# Substitutions in an antibody Fv modelled against glycine cleavage system H protein

The target was the glycine cleavage system H protein of Chlorobium phaeobacteroides.

Target sequence: MNFPDDLRYTSDHEWVKVLDDGKVRVGITDFAQSELGDIVFVETKPVGTVLKQQDIFGTVEAVKTVADLFAPVTGKINAVNDALDAAEIVNSSPYDEGWMIEIIVDDPEQVNALMTVQEYKKTVGE

Starting Fv, with heavy (HC) and light (LC) chains each numbered sequentially: VH: QVQLVQSGAEVKKPGASVKVSCKASGYTFFKNNIHWVRQAPGQGLEWMGYIDLGSGDTKYNEKFKGKATMTSDTSASTAYMELSSLRSDDTAVYYCARRIHSILSDETYWGQGTTVTVSS VL: DIVMTQSPSTLSASVGDRVTITCKASQSVLKTVAWYQQKPGKAPKLLISDASNLASGVPSRFSGSGSGTEFTLTISSLQPDDFATYFCQQYYDNAHTFGQGTKLEIK

Computed backbone of the complex, before any changes:
Amino acid sequence: MNFPDDLRYTSDHEWVKVLDDGKVRVGITDFAQSELGDIVFVETKPVGTVLKQQDIFGTVEAVKTVADLFAPVTGKINAVNDALDAAEIVNSSPYDEGWMIEIIVDDPEQVNALMTVQEYKKTVGE
Amino acid sequence: QVQLVQSGAEVKKPGASVKVSCKASGYTFFKNNIHWVRQAPGQGLEWMGYIDLGSGDTKYNEKFKGKATMTSDTSASTAYMELSSLRSDDTAVYYCARRIHSILSDETYWGQGTTVTVSS
Amino acid sequence: DIVMTQSPSTLSASVGDRVTITCKASQSVLKTVAWYQQKPGKAPKLLISDASNLASGVPSRFSGSGSGTEFTLTISSLQPDDFATYFCQQYYDNAHTFGQGTKLEIK
Repeated sequence: MNFPDDLRYTSDHEWVKVLDDGKVRVGITDFAQSELGDIVFVETKPVGTVLKQQDIFGTVEAVKTVADLFAPVTGKINAVNDALDAAEIVNSSPYDEGWMIEIIVDDPEQVNALMTVQEYKKTVGE
Repeated sequence: QVQLVQSGAEVKKPGASVKVSCKASGYTFFKNNIHWVRQAPGQGLEWMGYIDLGSGDTKYNEKFKGKATMTSDTSASTAYMELSSLRSDDTAVYYCARRIHSILSDETYWGQGTTVTVSS
Repeated sequence: DIVMTQSPSTLSASVGDRVTITCKASQSVLKTVAWYQQKPGKAPKLLISDASNLASGVPSRFSGSGSGTEFTLTISSLQPDDFATYFCQQYYDNAHTFGQGTKLEIK
């Protein structure tokens, strides 16, 4: 199970990668994709959507369940990953090719308040 | 334990208003929606709308726009629903409910219900 | 809003019977359907989530199936405690709408 130490994490199993220019990328963790199983569909809200922290930004459908995806921080969706049409990239490359949305962050302190890798590992029993 | 505790039964005359409360307690992380559901005597469940306890954002079933007003007090973890211009057909049990469907978590909580009786 | 249409509205059955209740969505809701049991004067009780997942403490005689627009709740061998009203609910969008209910009565 892979848990990059340069990411921030949520209790809802989203990861957050800090980019330049006050932007972040968001996806789901390797733990989350492994527990969901084969992912067949990912839907996100469109570019330009304004999100408050904990707003639903999309849904993920696996063979056995469907789950909501929650915004880790307040901001505006700047980009959506077009490659998600091939939803299995979330299973095979959750931290790289399987990113979901990019957010222009309103408050950088929200990012700093997210879980560290050590805190997240405790949450999932690793 | 997460609990939703609603205010007590109300008896009102036609034309009055009533405000029902729903206090969330237990786990301290209340960042999701509180839904309001109506059940008239002998009838089914009708979804009325929701409010996000954190932001105060609301969505209403079109049937209840202008009748119901949903508000919240984030510091008290309490949602409110006010019904205005009461009529006898507003007599019902009103429930608050919380459903969380996130990755690896599927939780449902219901308040005990608040009976509102509208009679002359 | 997504409309959930339940059938039948009333069902008469005897202890030991197999009963089936159906729910049809006005558009695909994938598997995001729950089933609730409600007895008079009580809040609804969750039976099934995600179309087929049995909630904790619910007897195995209850089962659910379906995906897309059609969903079923089945009780394989009806017990006296099962006479109640049953509701489906969709949660595909934030509007969490209910079916109109099925009253299961003793024959």

All structures and binding changes were computed predictions, not laboratory measurements.

## The LC loops and neighbouring HC positions

Step 1 changed LC asparagine 94 to tyrosine in CDR-L3 of the starting design, which could not be placed reliably on the target. Predicted affinity rose sharply, and the variant became the template for further substitutions. Tyr94 made no consistent target contact, so the contacts did not explain the gain.

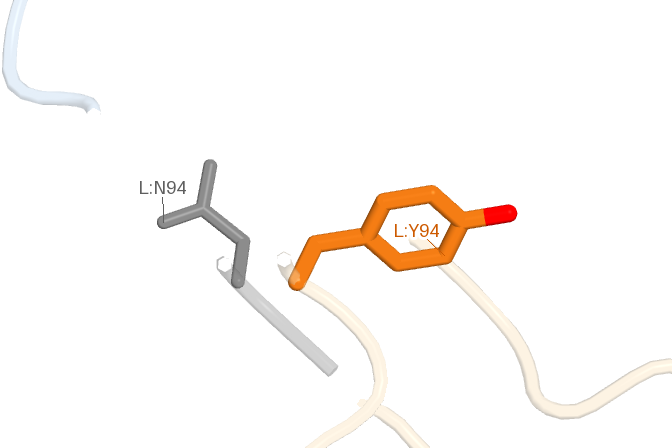
LC asparagine 94 (gray) to tyrosine (orange), with the earlier binder overlaid on the new pose and no target residue (blue in other close-ups) near enough to draw. Only one of the repeated predictions is pictured each time, with dashes for its possible hydrogen bonds; the text counts only contacts that most of the models share.

In step 2, LC threonine 32, which rested against target Ile56, was changed to histidine. The variant scored far below the template. It had no dependable binding mode, possibly because the ring was too large for the site.

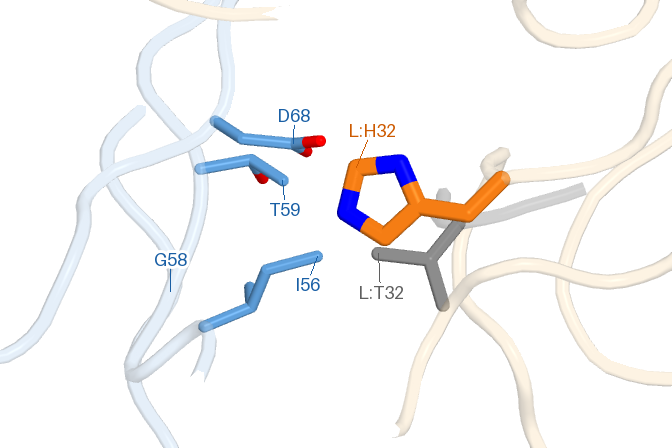
LC threonine 32 to histidine, with target Ile56, Gly58, Thr59 and Asp68.

Step 3 changed LC tyrosine 92 to phenylalanine. The tyrosine lay against target Lys45 and formed a backbone hydrogen bond with it. The substitution was predicted to be deleterious. Both contacts persisted, leaving the cost of removing the hydroxyl unexplained.

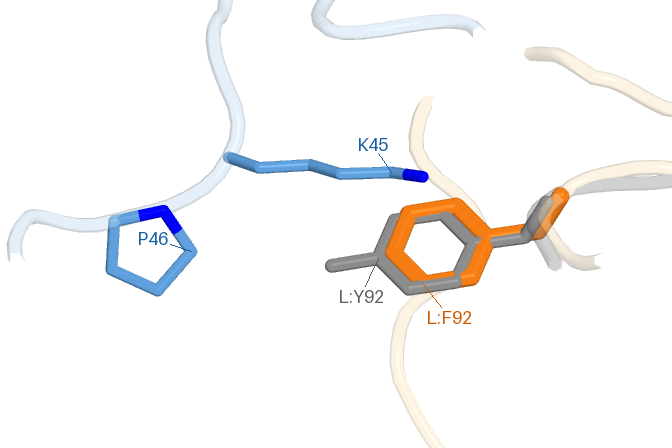
LC tyrosine 92 to phenylalanine, with target Lys45 and Pro46.

Step 4 changed HC arginine 99, a CDR-H3 residue salt-bridged to target Asp68, to tyrosine. This was predicted to be neutral and was not retained. Tyr99 had no stable contact, but gains elsewhere, including a salt bridge from HC Lys31 to target Asp12, may have compensated.

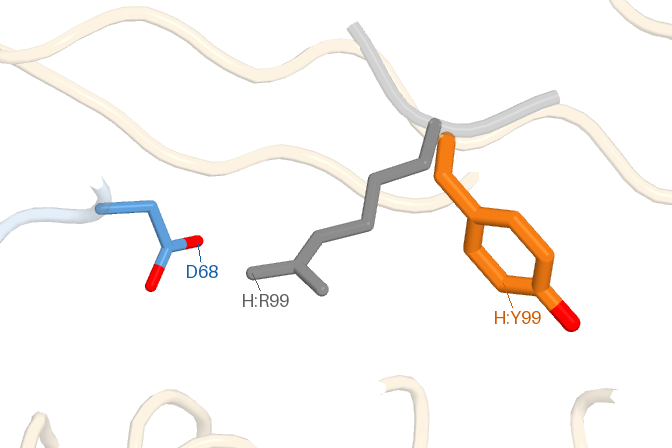
HC arginine 99 to tyrosine, with target Asp68.

Step 5 combined LC tyrosine 91 to histidine with LC tyrosine 92 to tryptophan. The tyrosines touched target Ile56 and Lys45, respectively. Predicted affinity fell. Both contacts survived and His91 hydrogen-bonded to target Asp68, but HC Ile103 lost target Ile28 and LC Asn53 lost target Val66. Poorer packing may have outweighed the new bond, although neither substitution was isolated.

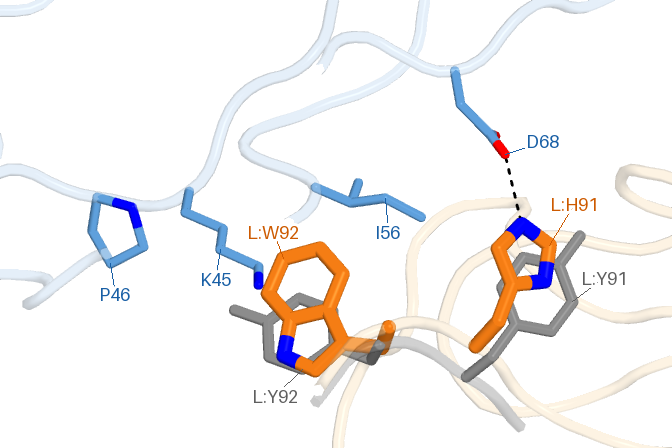
LC tyrosine 91 to histidine and tyrosine 92 to tryptophan, with target Lys45, Pro46, Ile56 and Asp68.

Step 6 again changed LC tyrosine 91, beside target Ile56, to histidine, and changed HC lysine 31, hydrogen-bonded to target Ser11, to leucine. The pair was predicted to diminish binding. Leu31 made no lasting contact, while His91 exchanged its packing for a hydrogen bond to target Asp68. HC Ile103 again lost target Ile28, suggesting a shared packing defect.

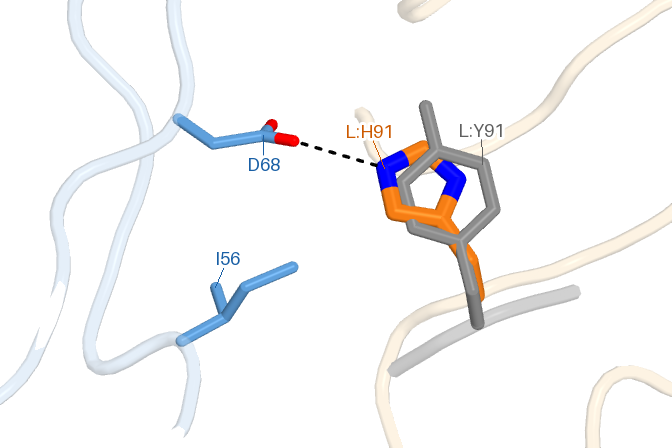
LC tyrosine 91 to histidine, with target Ile56 and Asp68.

## Around CDR-L1 and CDR-H3

In step 7, LC leucine 30, which lay across target Glu43, Thr44 and Gly58, was changed to asparagine. Predicted affinity fell steeply. No reliable complex emerged, suggesting that these target strands needed a nonpolar partner.

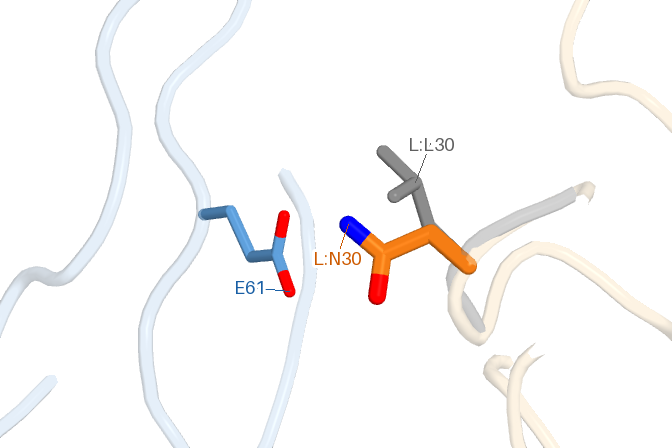
LC leucine 30 to asparagine, overlaid on the new pose, with target Glu61.

Step 8 changed LC lysine 31 to asparagine. The lysine formed a salt bridge with target Glu61 and touched target Val66. The substitution was predicted to be severely damaging. The Fv adopted a different pose, with Asn31 hydrogen-bonded to target Thr65 and the backbone of target Lys64. Lysine's length and charge may together have helped fix the original orientation.

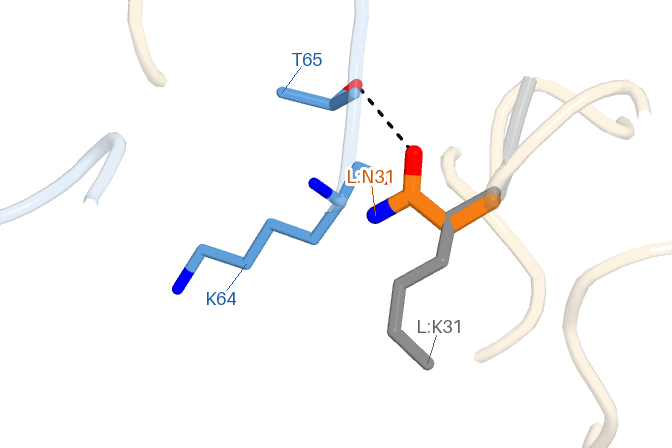
LC lysine 31 to asparagine, overlaid on the new pose, with target Lys64 and Thr65.

Step 9 changed HC leucine 104, in contact with target His13, Phe31 and Glu35, to histidine. This was predicted to diminish binding greatly. The Fv's placement became uncertain, plausibly because a polar ring could not replace leucine against this partly helical surface.

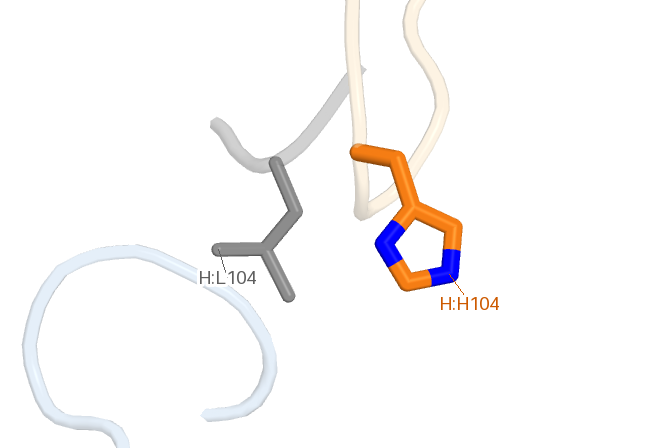
HC leucine 104 to histidine, overlaid on the new pose, with no target residue near enough to draw.

Step 10 paired HC leucine 53 to isoleucine with LC leucine 30 to methionine. HC Leu53 had no stable contact, whereas LC Leu30 touched target Glu43, Thr44 and Gly58. The variant scored above the template and replaced it. Ile53 still lacked a partner, while Met30 kept leucine's contacts and added target Lys45. Methionine's longer, flexible chain offered a plausible reason, but the two substitutions were not tested separately.

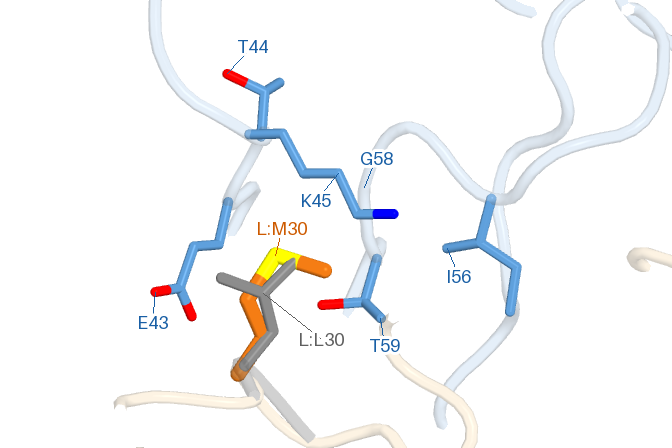
LC leucine 30 to methionine, with target Glu43, Thr44, Lys45, Ile56, Gly58 and Thr59.

Step 11 changed LC lysine 31 to tyrosine and LC aspartate 50 to tryptophan. Both original residues touched target Val66, with the lysine bridging to target Glu61 and the aspartate near the like-charged target Asp68. The combination was predicted to be strongly deleterious. It gave no convincing pose; either bulky ring, or both, may have crowded the target strand.

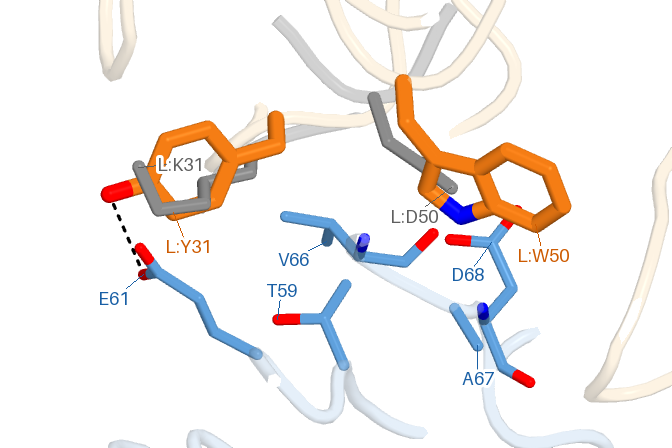
LC lysine 31 to tyrosine and aspartate 50 to tryptophan, with target Thr59, Glu61 and Val66 to Asp68.

## The HC loops, CDR-L2 and CDR-L3

In step 12, HC phenylalanine 30, which had no consistent target contact, was changed to glycine. This was predicted to be tolerated but was not adopted. Gly30 only grazed target Ser11, suggesting a peripheral position. The salt bridge from LC Lys31 to target Glu61 disappeared, so that bond alone seemed dispensable.

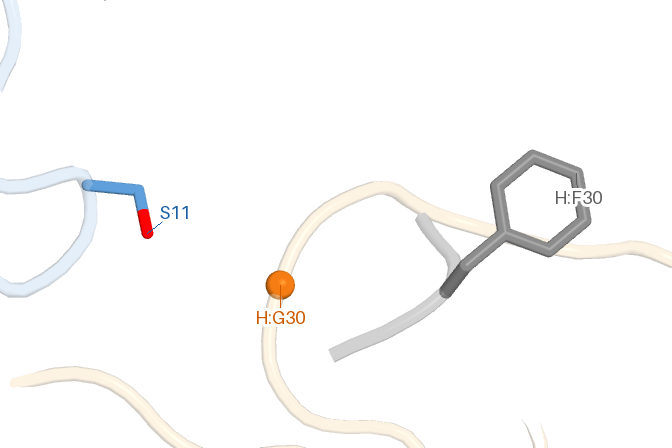
HC phenylalanine 30 to glycine, overlaid on the new pose, with target Ser11.

Step 13 changed HC isoleucine 103 to methionine. The isoleucine sat among target His13, Ile28, Ala32, Leu36 and Ala67. The substitution was predicted to boost binding and entered the template. Met103 contacted target Asp12, His13, Glu14 and Ile28, while HC Leu104 took over target Leu36 and HC Lys31 hydrogen-bonded to target Gln54. An unbranched chain may have let CDR-H3 settle more comfortably.

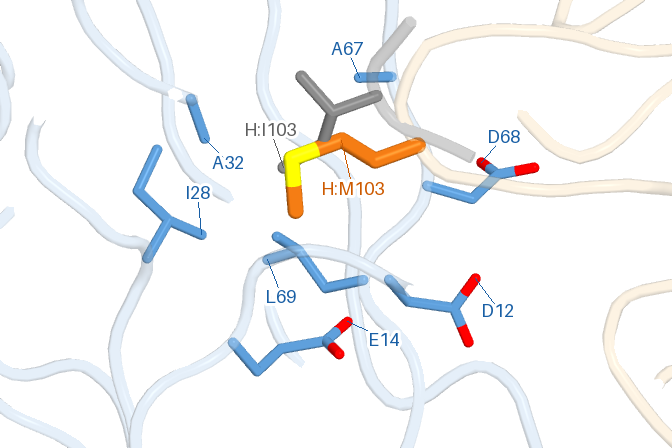
HC isoleucine 103 to methionine, with target Asp12, Glu14, Ile28, Ala32 and Ala67 to Leu69.

Step 14 combined HC serine 102 to asparagine with LC tyrosine 92 to phenylalanine. The serine brushed target Asp12 and Phe70, and the tyrosine engaged target Lys45. Predicted affinity was essentially unchanged, and the template was kept. Phe92 preserved its contacts, Asn102 rested against target Asp12, and HC Arg99 gained a salt bridge to target Asp68. These gains may have offset the phenylalanine penalty of step 3, although the template also differed.

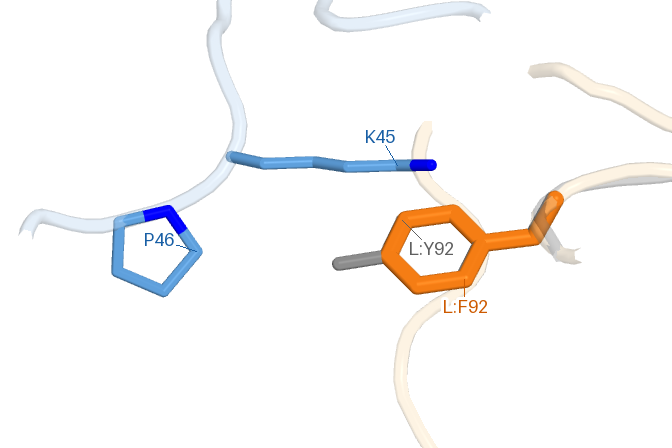
LC tyrosine 92 to phenylalanine, with target Lys45 and Pro46.

Step 15 changed LC aspartate 50, which touched target Val66 and lay near target Asp68, to asparagine. The variant scored about level with the template and was not carried forward. Asn50 kept the packing and replaced the like-charge pairing with a hydrogen bond. Losses elsewhere, between HC Met103 and target Asp12 and between LC Lys31 and target Glu61, may have cancelled any benefit.

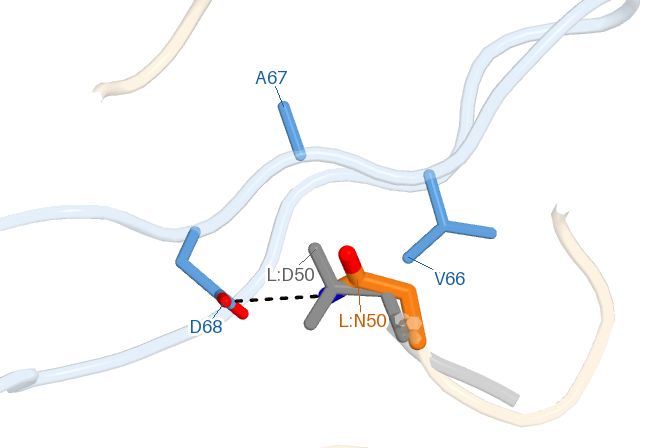
LC aspartate 50 to asparagine, with target Val66, Ala67 and Asp68.

Step 16 changed HC methionine 103 to isoleucine and LC tyrosine 92 to isoleucine. The methionine touched target Asp12, His13, Glu14 and Ile28, and the tyrosine touched target Lys45. Predicted affinity fell sharply, and no reliable pose remained. Because the step 10 template had a defined pose and differed only at LC 92, the loss of pose pointed to that position, where a branched chain probably could not replace a flat ring.

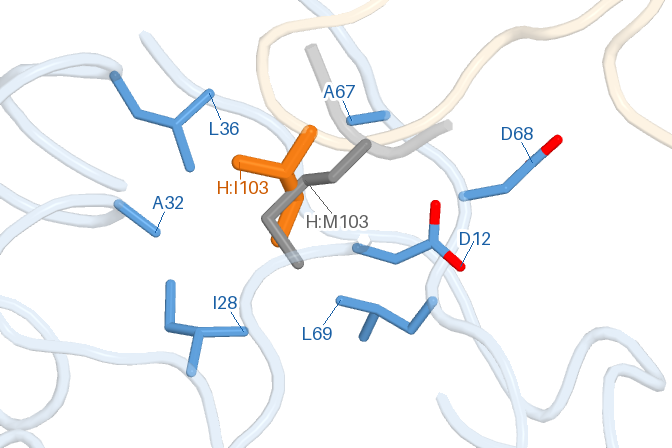
HC methionine 103 to isoleucine, with target Asp12, Ile28, Ala32, Leu36 and Ala67 to Leu69.

## The whole interface

The best design, from step 13, carried HC Ile53 and Met103 with LC Met30 and Tyr94. It scored far above the start and had a confidently predicted interface.

Final sequence: VH: QVQLVQSGAEVKKPGASVKVSCKASGYTFFKNNIHWVRQAPGQGLEWMGYIDIGSGDTKYNEKFKGKATMTSDTSASTAYMELSSLRSDDTAVYYCARRIHSMLSDETYWGQGTTVTVSS VL: DIVMTQSPSTLSASVGDRVTITCKASQSVMKTVAWYQQKPGKAPKLLISDASNLASGVPSRFSGSGSGTEFTLTISSLQPDDFATYFCQQYYDYAHTFGQGTKLEIK

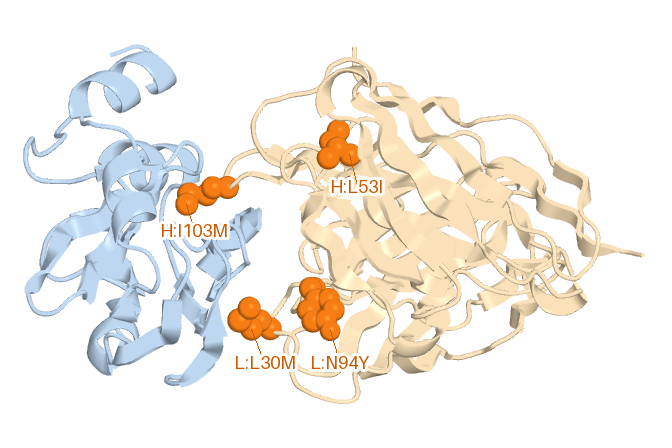
The final complex, with the target pale blue, the Fv pale orange and side chains differing from the start as orange spheres.

The predictions favored nonpolar side chains on two target patches: HC Met103 and Leu104 around target His13, Ile28 and Leu36, and methionine or leucine at LC 30 across target Glu43, Thr44 and Gly58. They also favored a small LC Thr32 and probably LC Tyr91 against target Ile56, a long, positive LC Lys31 near target Glu61 and Val66, and an aromatic residue, preferably tyrosine, at LC 92 against target Lys45. Tyrosine was strongly preferred to asparagine at LC 94 despite lacking a stable contact.

Polar replacements at LC 30 or HC 104, histidine at LC 32, asparagine at LC 31, isoleucine at LC 92 and paired aromatics at LC 31 and 50 were all disfavored. HC 30 and 99 tolerated the substitutions tried, and no variant that added a hydrogen bond from the LC to target Asp68 raised predicted affinity.